The target is a MarR family protein from Bacillota.

Target sequence: MNKNSADYADEIIDLYSLLWDDFHKISFAQFKKYKFTAPQAMAVRQLKRTSYITLKELSEDLSLSKSTVSGIVDRLEKQCVVVREIPEDNRRTVRLSLSPEFIKDTDSTYIKKNCILDTIKNTDIKDIEKMIYGLEKFHTMLSANSKADKTNGDEEHY

Starting binder: SEEEELEDEARRVALSLPPPDKVQRALFKEIMRLDREIAEAEANGEEDDEDTLEKKRRKKFLTYVLIGLLAYEMIFLTDEEVEAANQQ

In silico complex, binder last:
């Protein structure tokens, strides 16, 4: 049975959705390794958004007591997820940040590259080249459609 | 397995939600509410009641959703995209 253009569009959408899901699964698995509790996850999220904050500021953001947040931070520090710093110009204040190691381990480029390297290491070079060709062609076609839309808009002025 | 299926469903739910701060904080509040209710039930010897077991399963599911939202925000969104989402 011959496929029409709508059938091909459905296949492309399905493949894109599957690939998106695959990359998200890999990324989720990387975070799952840390076994964060919900309070720990919220602390990490807040430190990503606003780095170099005090325990008091974090406890206010989470609406948790300082003693509860102190325990959360202790556990995250043991996991090398959070670092405590004492500013040279204010030794009475401890500031909290995500560790460089955690930021590197959760970087999307790093995660995606390692996944792709593992996937293709046993793949025939000809199949890798076909994959690259298909992705480049699709990108070019989508980009040409965007330019065509601008050209059509300009032509309306005639 | 059942746990893997729960994780997959939670991850798919997280991918379908925009990551605004309000949604994540509401999710966190609900998780913490369930946590307190489970702790009270356990202190009363009710840890095996069907109601308590359902709360434990719901808390586990919502916690996986929260972790999925964290992963999505940290790995797939730029700081600019996070800020834009929080202003809506």
């Amino acid at each position: 049975m011959n496929k029409n253009s709508a059938d091909y569009a459905d296949e492309i959408i399905d493949l894109y959705s599957l690939l998106w899901d695959d990359f998200h699964k890999i990324s989720f698995a990387q975070f799952k390794k840390y076994k964060f509790t919900a309070p720990q996850a919220m602390a990490v999220r807040q430190l990503k958004r606003t780095s170099y904050i005090t325990l008091k500021e974090l406890s206010e953001d989470l609406s948790l007591s300082k003693s509860t947040v102190s325990g959360i931070v202790d556990r995250l520090e043991k996991q090398c997820v959070v670092v405590r710093e004492i500013p040279e110009d204010n030794r009475r204040t401890v500031r909290l940040s995500l560790s460089p190691e955690f930021i590197k381990d959760t970087d999307s480029t790093y995660i995606k590259k390692n996944c792709i390297l593992d996937t293709i290491k046993n793949t025939d070079i000809k199949d890798i080249e076909k994959m690259i060709y298909g992705l480049e062609k699709f990108h070019t076609m989508l980009s040409a459609n965007s330019k065509a839309d601008k050209t059509n808009g300009d032509e309306e002025h005639y | 397995s059942e746990e893997e299926e729960l994780e997959d469903e939670a991850r798919r739910v997280a991918l379908s939600l925009p990551p605004p701060d309000k949604v994540q904080r509401a999710l966190f509040k609900e998780i913490m509410r369930l946590d307190r209710e489970i702790a009270e039930a356990e202190a009363n010897g009710e840890e095996d009641d069907e109601d308590t077991l359902e709360k434990k399963r719901r808390k586990k599911f919502l916690t996986y959703v929260l972790i999925g939202l964290l992963a999505y925000e940290m790995i797939f969104l730029t700081d600019e995209e996070v800020e834009a989402a929080n202003q809506q």

Every structure and binding outcome here is a computed prediction, not a measurement.

## Mutant 1: I75V

Binding-wise, the I75V variant is predicted to be improved. Binder Ile75, in helix 3, rests against target Ser27, Phe31, Ser108 and Ile111; valine keeps only the serines in this model. The smaller branched side chain may fit more comfortably. The edit is carried forward.

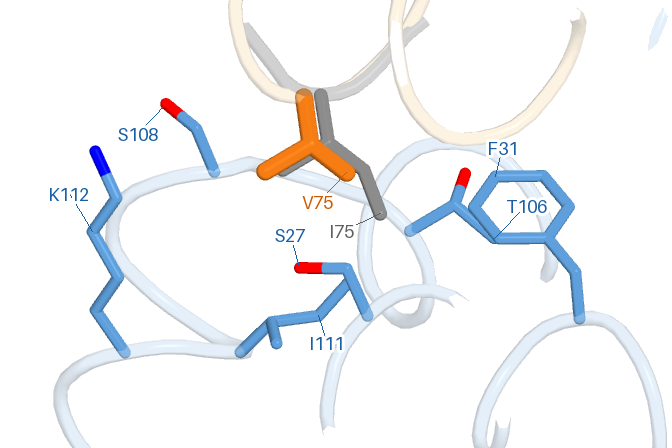
I75V, with the old side chain gray, the new one orange, and target residues, including Ser27, Phe31, Ser108 and Ile111, blue. These views use one predicted model apiece and draw its polar contacts as dashes; the text follows the consensus of the predictions, so the two can differ.

## Mutant 2: D21Q

With D21Q, predicted binding deteriorates relative to the best design so far. Binder Asp21, in helix 2, forms salt bridges with target Arg45 and Arg49, whereas neutral glutamine only hydrogen-bonds to Arg49. That bond may be too little compensation for the lost pairing. Aspartate stays.

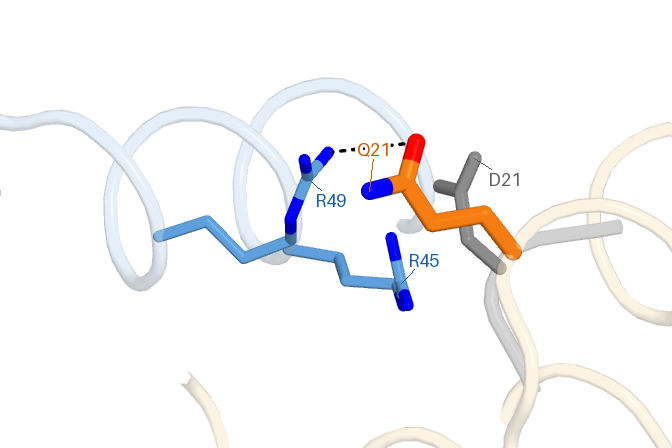
D21Q beside target Arg45 and Arg49.

## Mutant 3: I67A

The I67A mutant is predicted to engage the target far less strongly. Binder Ile67, in helix 3, reaches target Phe28, Phe31 and Phe36; alanine reaches only the first, and binder Leu70 also loses some packing. This aromatic patch seems to need hydrophobic bulk. The edit is dropped.

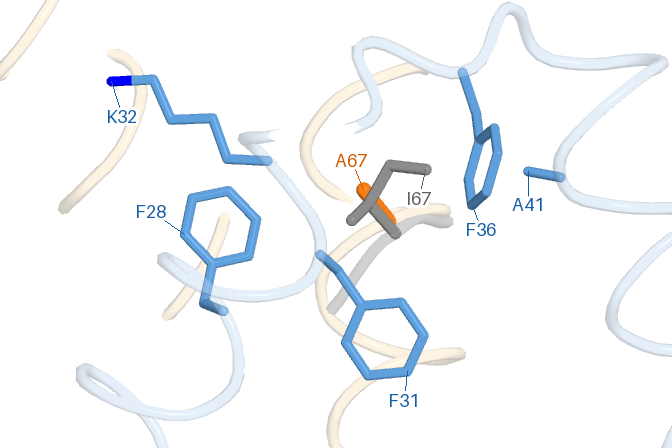
I67A among target Phe28, Phe31 and Phe36.

## Mutant 4: L70V

The L70V variant is essentially unchanged in modelled binding. On binder helix 3, valine preserves leucine's contacts with target Phe31, Ala41 and Arg45 but gives up Phe36 and Val44. A shorter hydrophobic side chain apparently suffices, though the design keeps leucine.

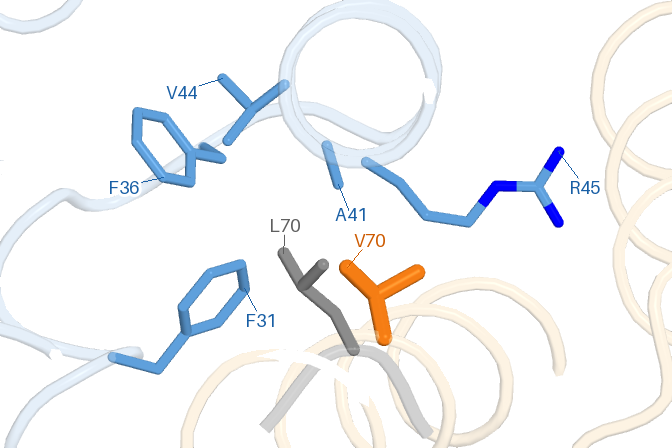
L70V with target Phe31, Phe36, Ala41, Val44 and Arg45.

## Mutant 5: F28Y, E73N, V75A

With F28Y, E73N and V75A together, computed binding deteriorates sharply. Binder Tyr28 covers target Ala38, Pro39 and Met42 as phenylalanine did. Binder Asn73 loses the salt bridge to target Arg49, and binder Ala75 holds target Ser108 but not Ser27. No single edit can be blamed, and none is kept.

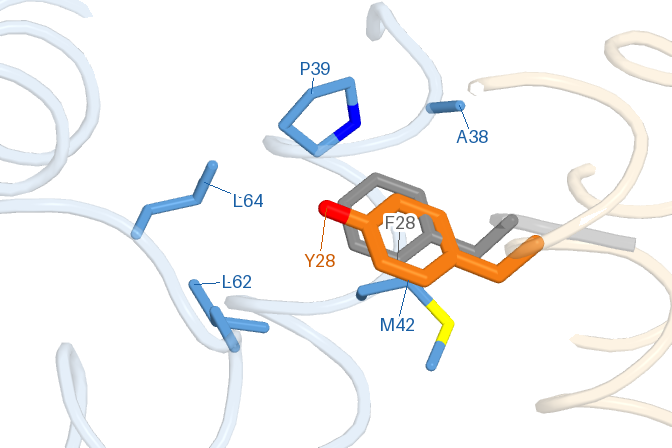
F28Y near target Ala38, Pro39 and Met42.

## Mutant 6: D8E, G68A, Y72T

The mutant combining D8E, G68A and Y72T is predicted to engage the target more strongly. Binder Ala68 settles against target Phe28, which glycine only grazed. Binder Thr72 hydrogen-bonds to target His24, where tyrosine had no lasting contact. Binder Glu8 approaches the like-charged target Asp21, so the two helix 3 edits look the likelier contributors, though neither is isolated. All three are carried forward.

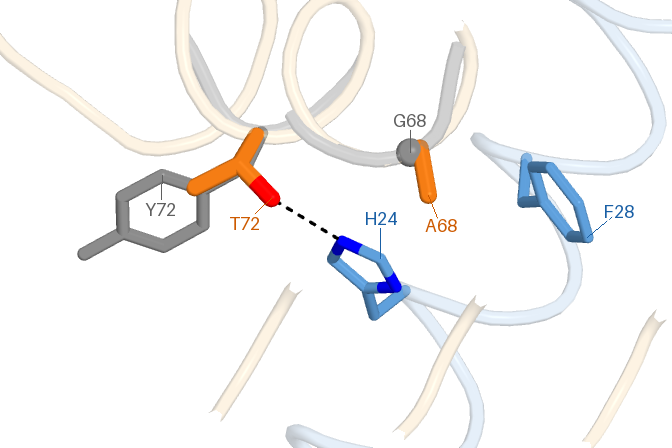
G68A and Y72T with target His24 and Phe28.

## Mutant 7: K56R

Binding-wise, K56R is predicted to change little. Neither lysine nor arginine at this spot in binder helix 3 makes lasting contact with the target, and the charge is conserved. Lysine stays.

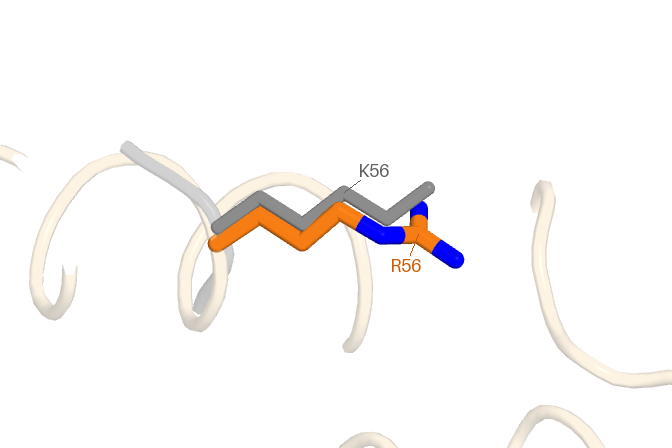
K56R, with no target residue near enough to draw.

## Mutant 8: L15Q

With L15Q, predicted binding holds about level. Binder Leu15, in helix 1, lies against target Trp20 and His24. Glutamine still meets Trp20 and hydrogen-bonds to target Asp21 and His24, plausibly an even trade of packing for polar contacts. Leucine stays.

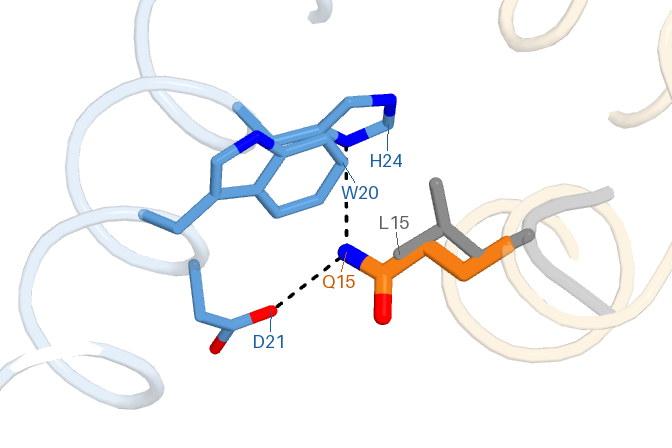
L15Q beside target Trp20, Asp21 and His24.

## Mutant 9: T72D

The T72D mutant is expected to bind far less strongly than the best design so far. Aspartate loses threonine's hydrogen bond to target His24, and binder Val75 slips off target Ser27 and Phe31. A charge here may unsettle the end of helix 3. Threonine stays.

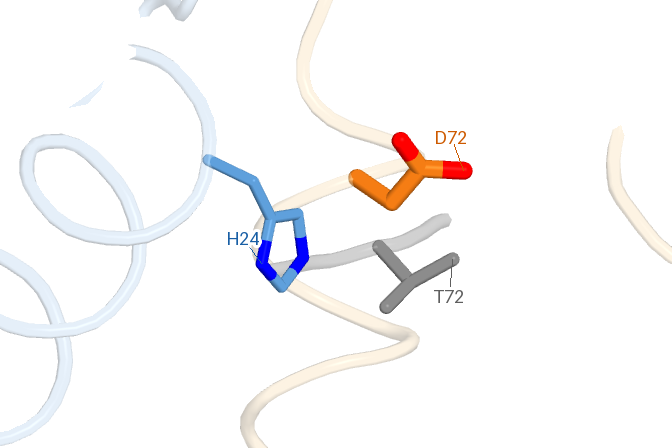
T72D beside target His24.

## Mutant 10: D21Y

The D21Y variant is about unchanged in predicted binding. Tyrosine gives up the salt bridges to target Arg45 and Arg49 and lies against Arg45 instead. Those bridges thus appear replaceable: ring packing may compensate where glutamine's hydrogen bond does not. The edit is not adopted.

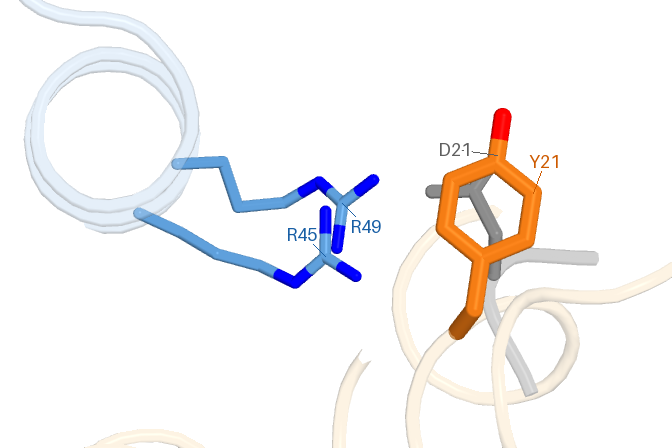
D21Y with target Arg45 and Arg49.

## Mutant 11: R11S, L15Q, A68K

With R11S, L15Q and A68K, modelled binding deteriorates greatly. Binder Arg11 pairs with target Asp21 and lies along target His24, Lys25 and Phe28; in the mutant, binder Ser11 and Gln15 both lack stable contacts. Binder Lys68 still meets target Phe28. Since L15Q alone is tolerated, suspicion falls on the other edits or the combination. All are dropped.

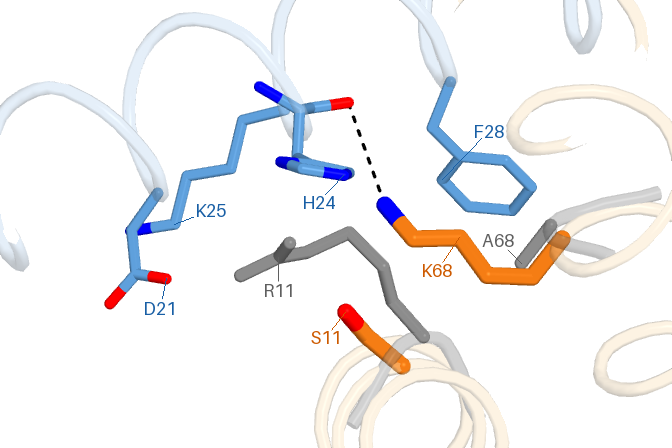
R11S and A68K with target Asp21, His24, Lys25 and Phe28.

## Mutant 12: F28W

The F28W mutant is predicted to engage the target less strongly. On binder helix 2, tryptophan retains target Ala38, Pro39 and Met42, adds Leu64 and hydrogen-bonds to the Leu62 backbone. However, binder Met32 loses target Pro39 and binder Leu66 loses target Ala38, suggesting that the larger ring displaces its neighbors. Phenylalanine stays.

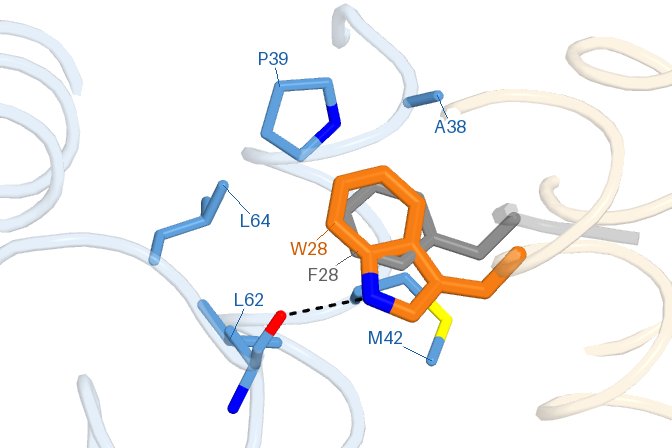
F28W with target Ala38, Pro39, Met42, Leu62 and Leu64.

## Mutant 13: M74D

Binding-wise, the M74D variant is computed to be severely impaired. Binder Met74 nestles against target Phe31, Lys48 and Phe102. Aspartate holds none of them, and neighboring binder Val75 loses contacts too. A short, charged side chain probably suits this largely nonpolar site poorly. Methionine stays.

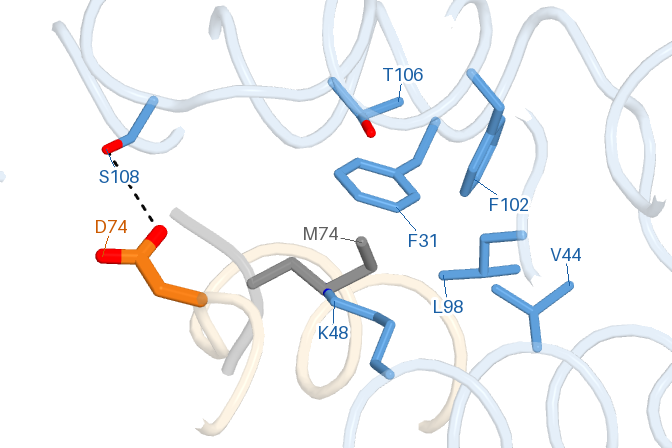
M74D near target Phe31, Lys48 and Phe102.

## Mutant 14: R11E

With R11E, predicted binding deteriorates. Glutamate loses all of arginine's contacts, including the salt bridge to target Asp21 and the hydrogen bond to target His24. Shorter reach and repulsion from that aspartate are plausible causes. Arginine stays.

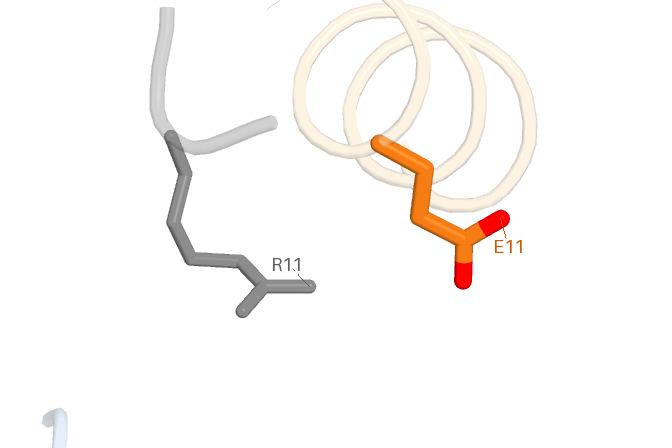
R11E, with the old binder laid onto the new pose and no target residue near enough to draw.

## Mutant 15: V75W

The V75W mutant is expected to engage the target far less strongly. Tryptophan keeps target Ser108 but leaves valine's partners Ser27 and Phe31 for Trp20, Phe23 and Lys112. Like the earlier preference for valine over isoleucine, this suggests limited room. Valine stays.

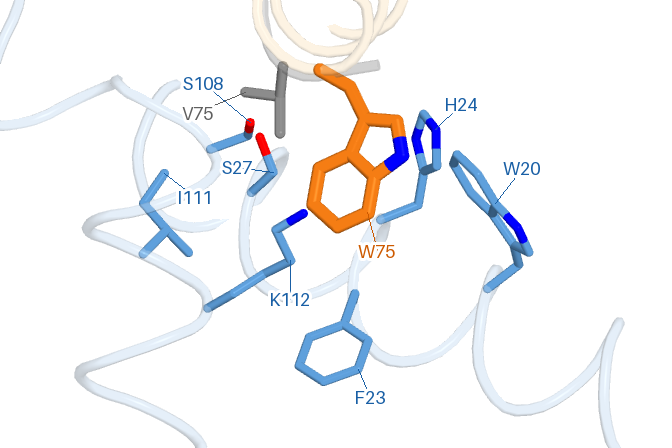
V75W among target Trp20, Phe23, Ser27, Ser108 and Lys112.

## Mutant 16: F76V

The F76V variant is greatly impaired in modelled binding. Binder Phe76 sits against target Trp20, Phe23 and His24, while valine finds no lasting partner. Binder Met74 and Val75 also lose packing, so the ring may anchor this end of helix 3. Phenylalanine stays.

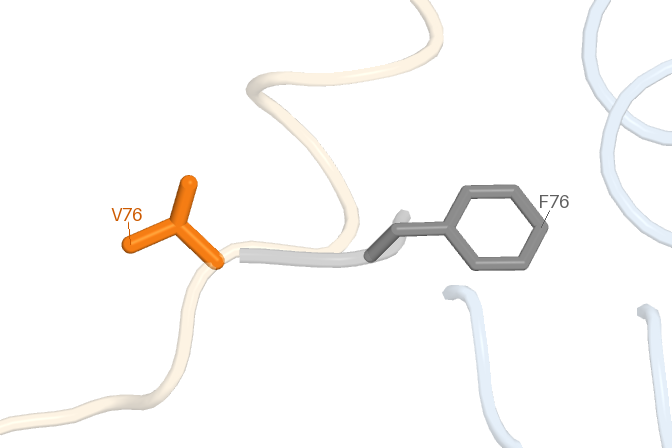
F76V, with the old binder overlaid on the new pose and no target residue within drawing range.

## Mutant 17: P20S

With P20S, predicted binding improves on the best design so far. Neither proline nor serine in this binder loop steadily touches the target. Binder Phe76 gains a contact with target Ser27, but the contacts do not clearly explain the result. The edit is carried forward.

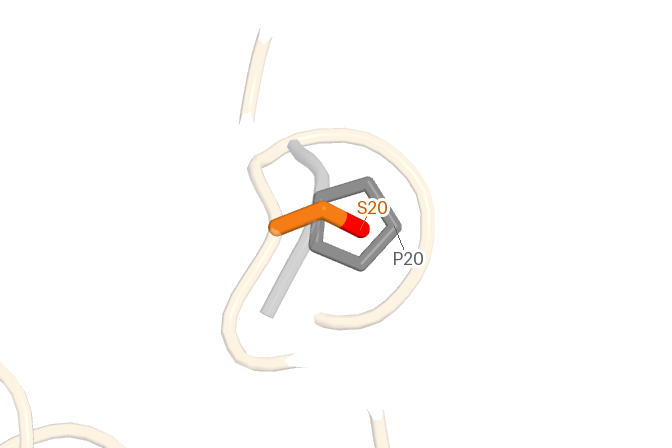
P20S, with no target residue close enough to show.

## Mutant 18: R11M, A68Y, V75I

The mutant combining R11M, A68Y and V75I is predicted to bind less strongly. Binder Met11 loses arginine's polar contacts and keeps only target Phe28, which binder Tyr68 touches as alanine did. Binder Ile75 adds target Thr106 and Ile111. Earlier results cast doubt on the edits at 11 and 75, but their shares cannot be separated. None is kept.

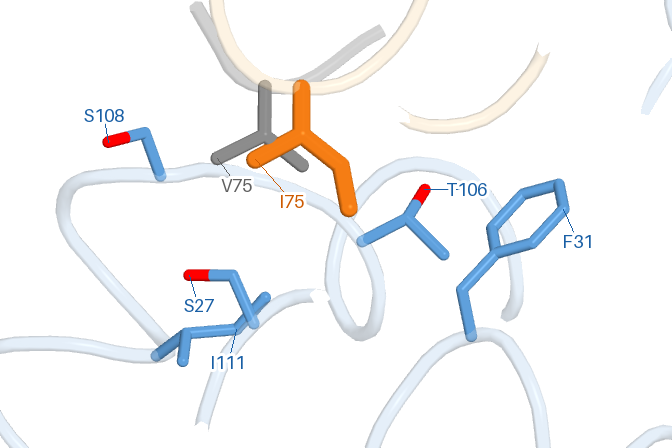
V75I with target Ser27, Phe31, Thr106, Ser108 and Ile111.

## The best design

The overall best carries D8E, P20S, G68A, Y72T and I75V. It is predicted to bind far better than the starting binder, with a confidently modelled interface.

Final binder: SEEEELEEEARRVALSLPPSDKVQRALFKEIMRLDREIAEAEANGEEDDEDTLEKKRRKKFLTYVLIALLATEMVFLTDEEVEAANQQ

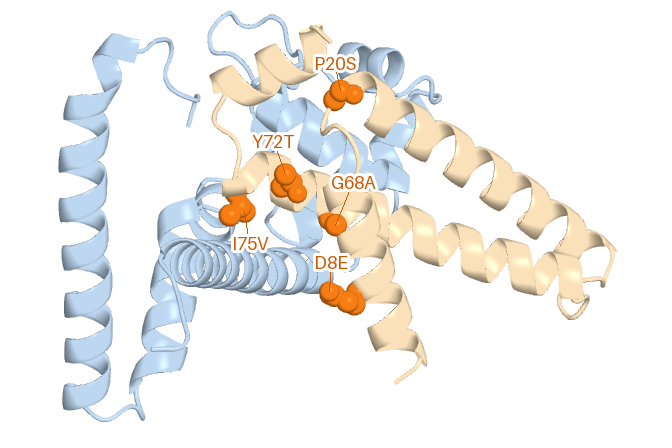
The final complex, with the target pale blue, the binder pale orange and side chains that differ from the start as orange spheres.

## What this target wants

The predictions favor a hydrophobic face on binder helix 3 against the target's aromatic residues. Binder Ile67 and Met74 cover the region around target Phe31, and binder Phe76 meets target Trp20, Phe23 and His24. Size matters along this helix: position 70 accepts leucine or valine, while 75 does best with valine. Small Ala68 and neutral, hydrogen-bonding Thr72 belong to a favorable combination.

Elsewhere on the binder, the models favor arginine at 11, facing target Asp21 and His24, phenylalanine at 28, over target Ala38, Pro39 and Met42, and serine at loop position 20. Binder position 15 tolerates leucine or glutamine, and 21 aspartate or tyrosine.

The predictions argue against shrinking binder positions 67 or 76, placing acidic residues at 11, 72 or 74, using glutamine at 21, or putting tryptophan at 28 or 75, even where its larger ring reaches new target residues.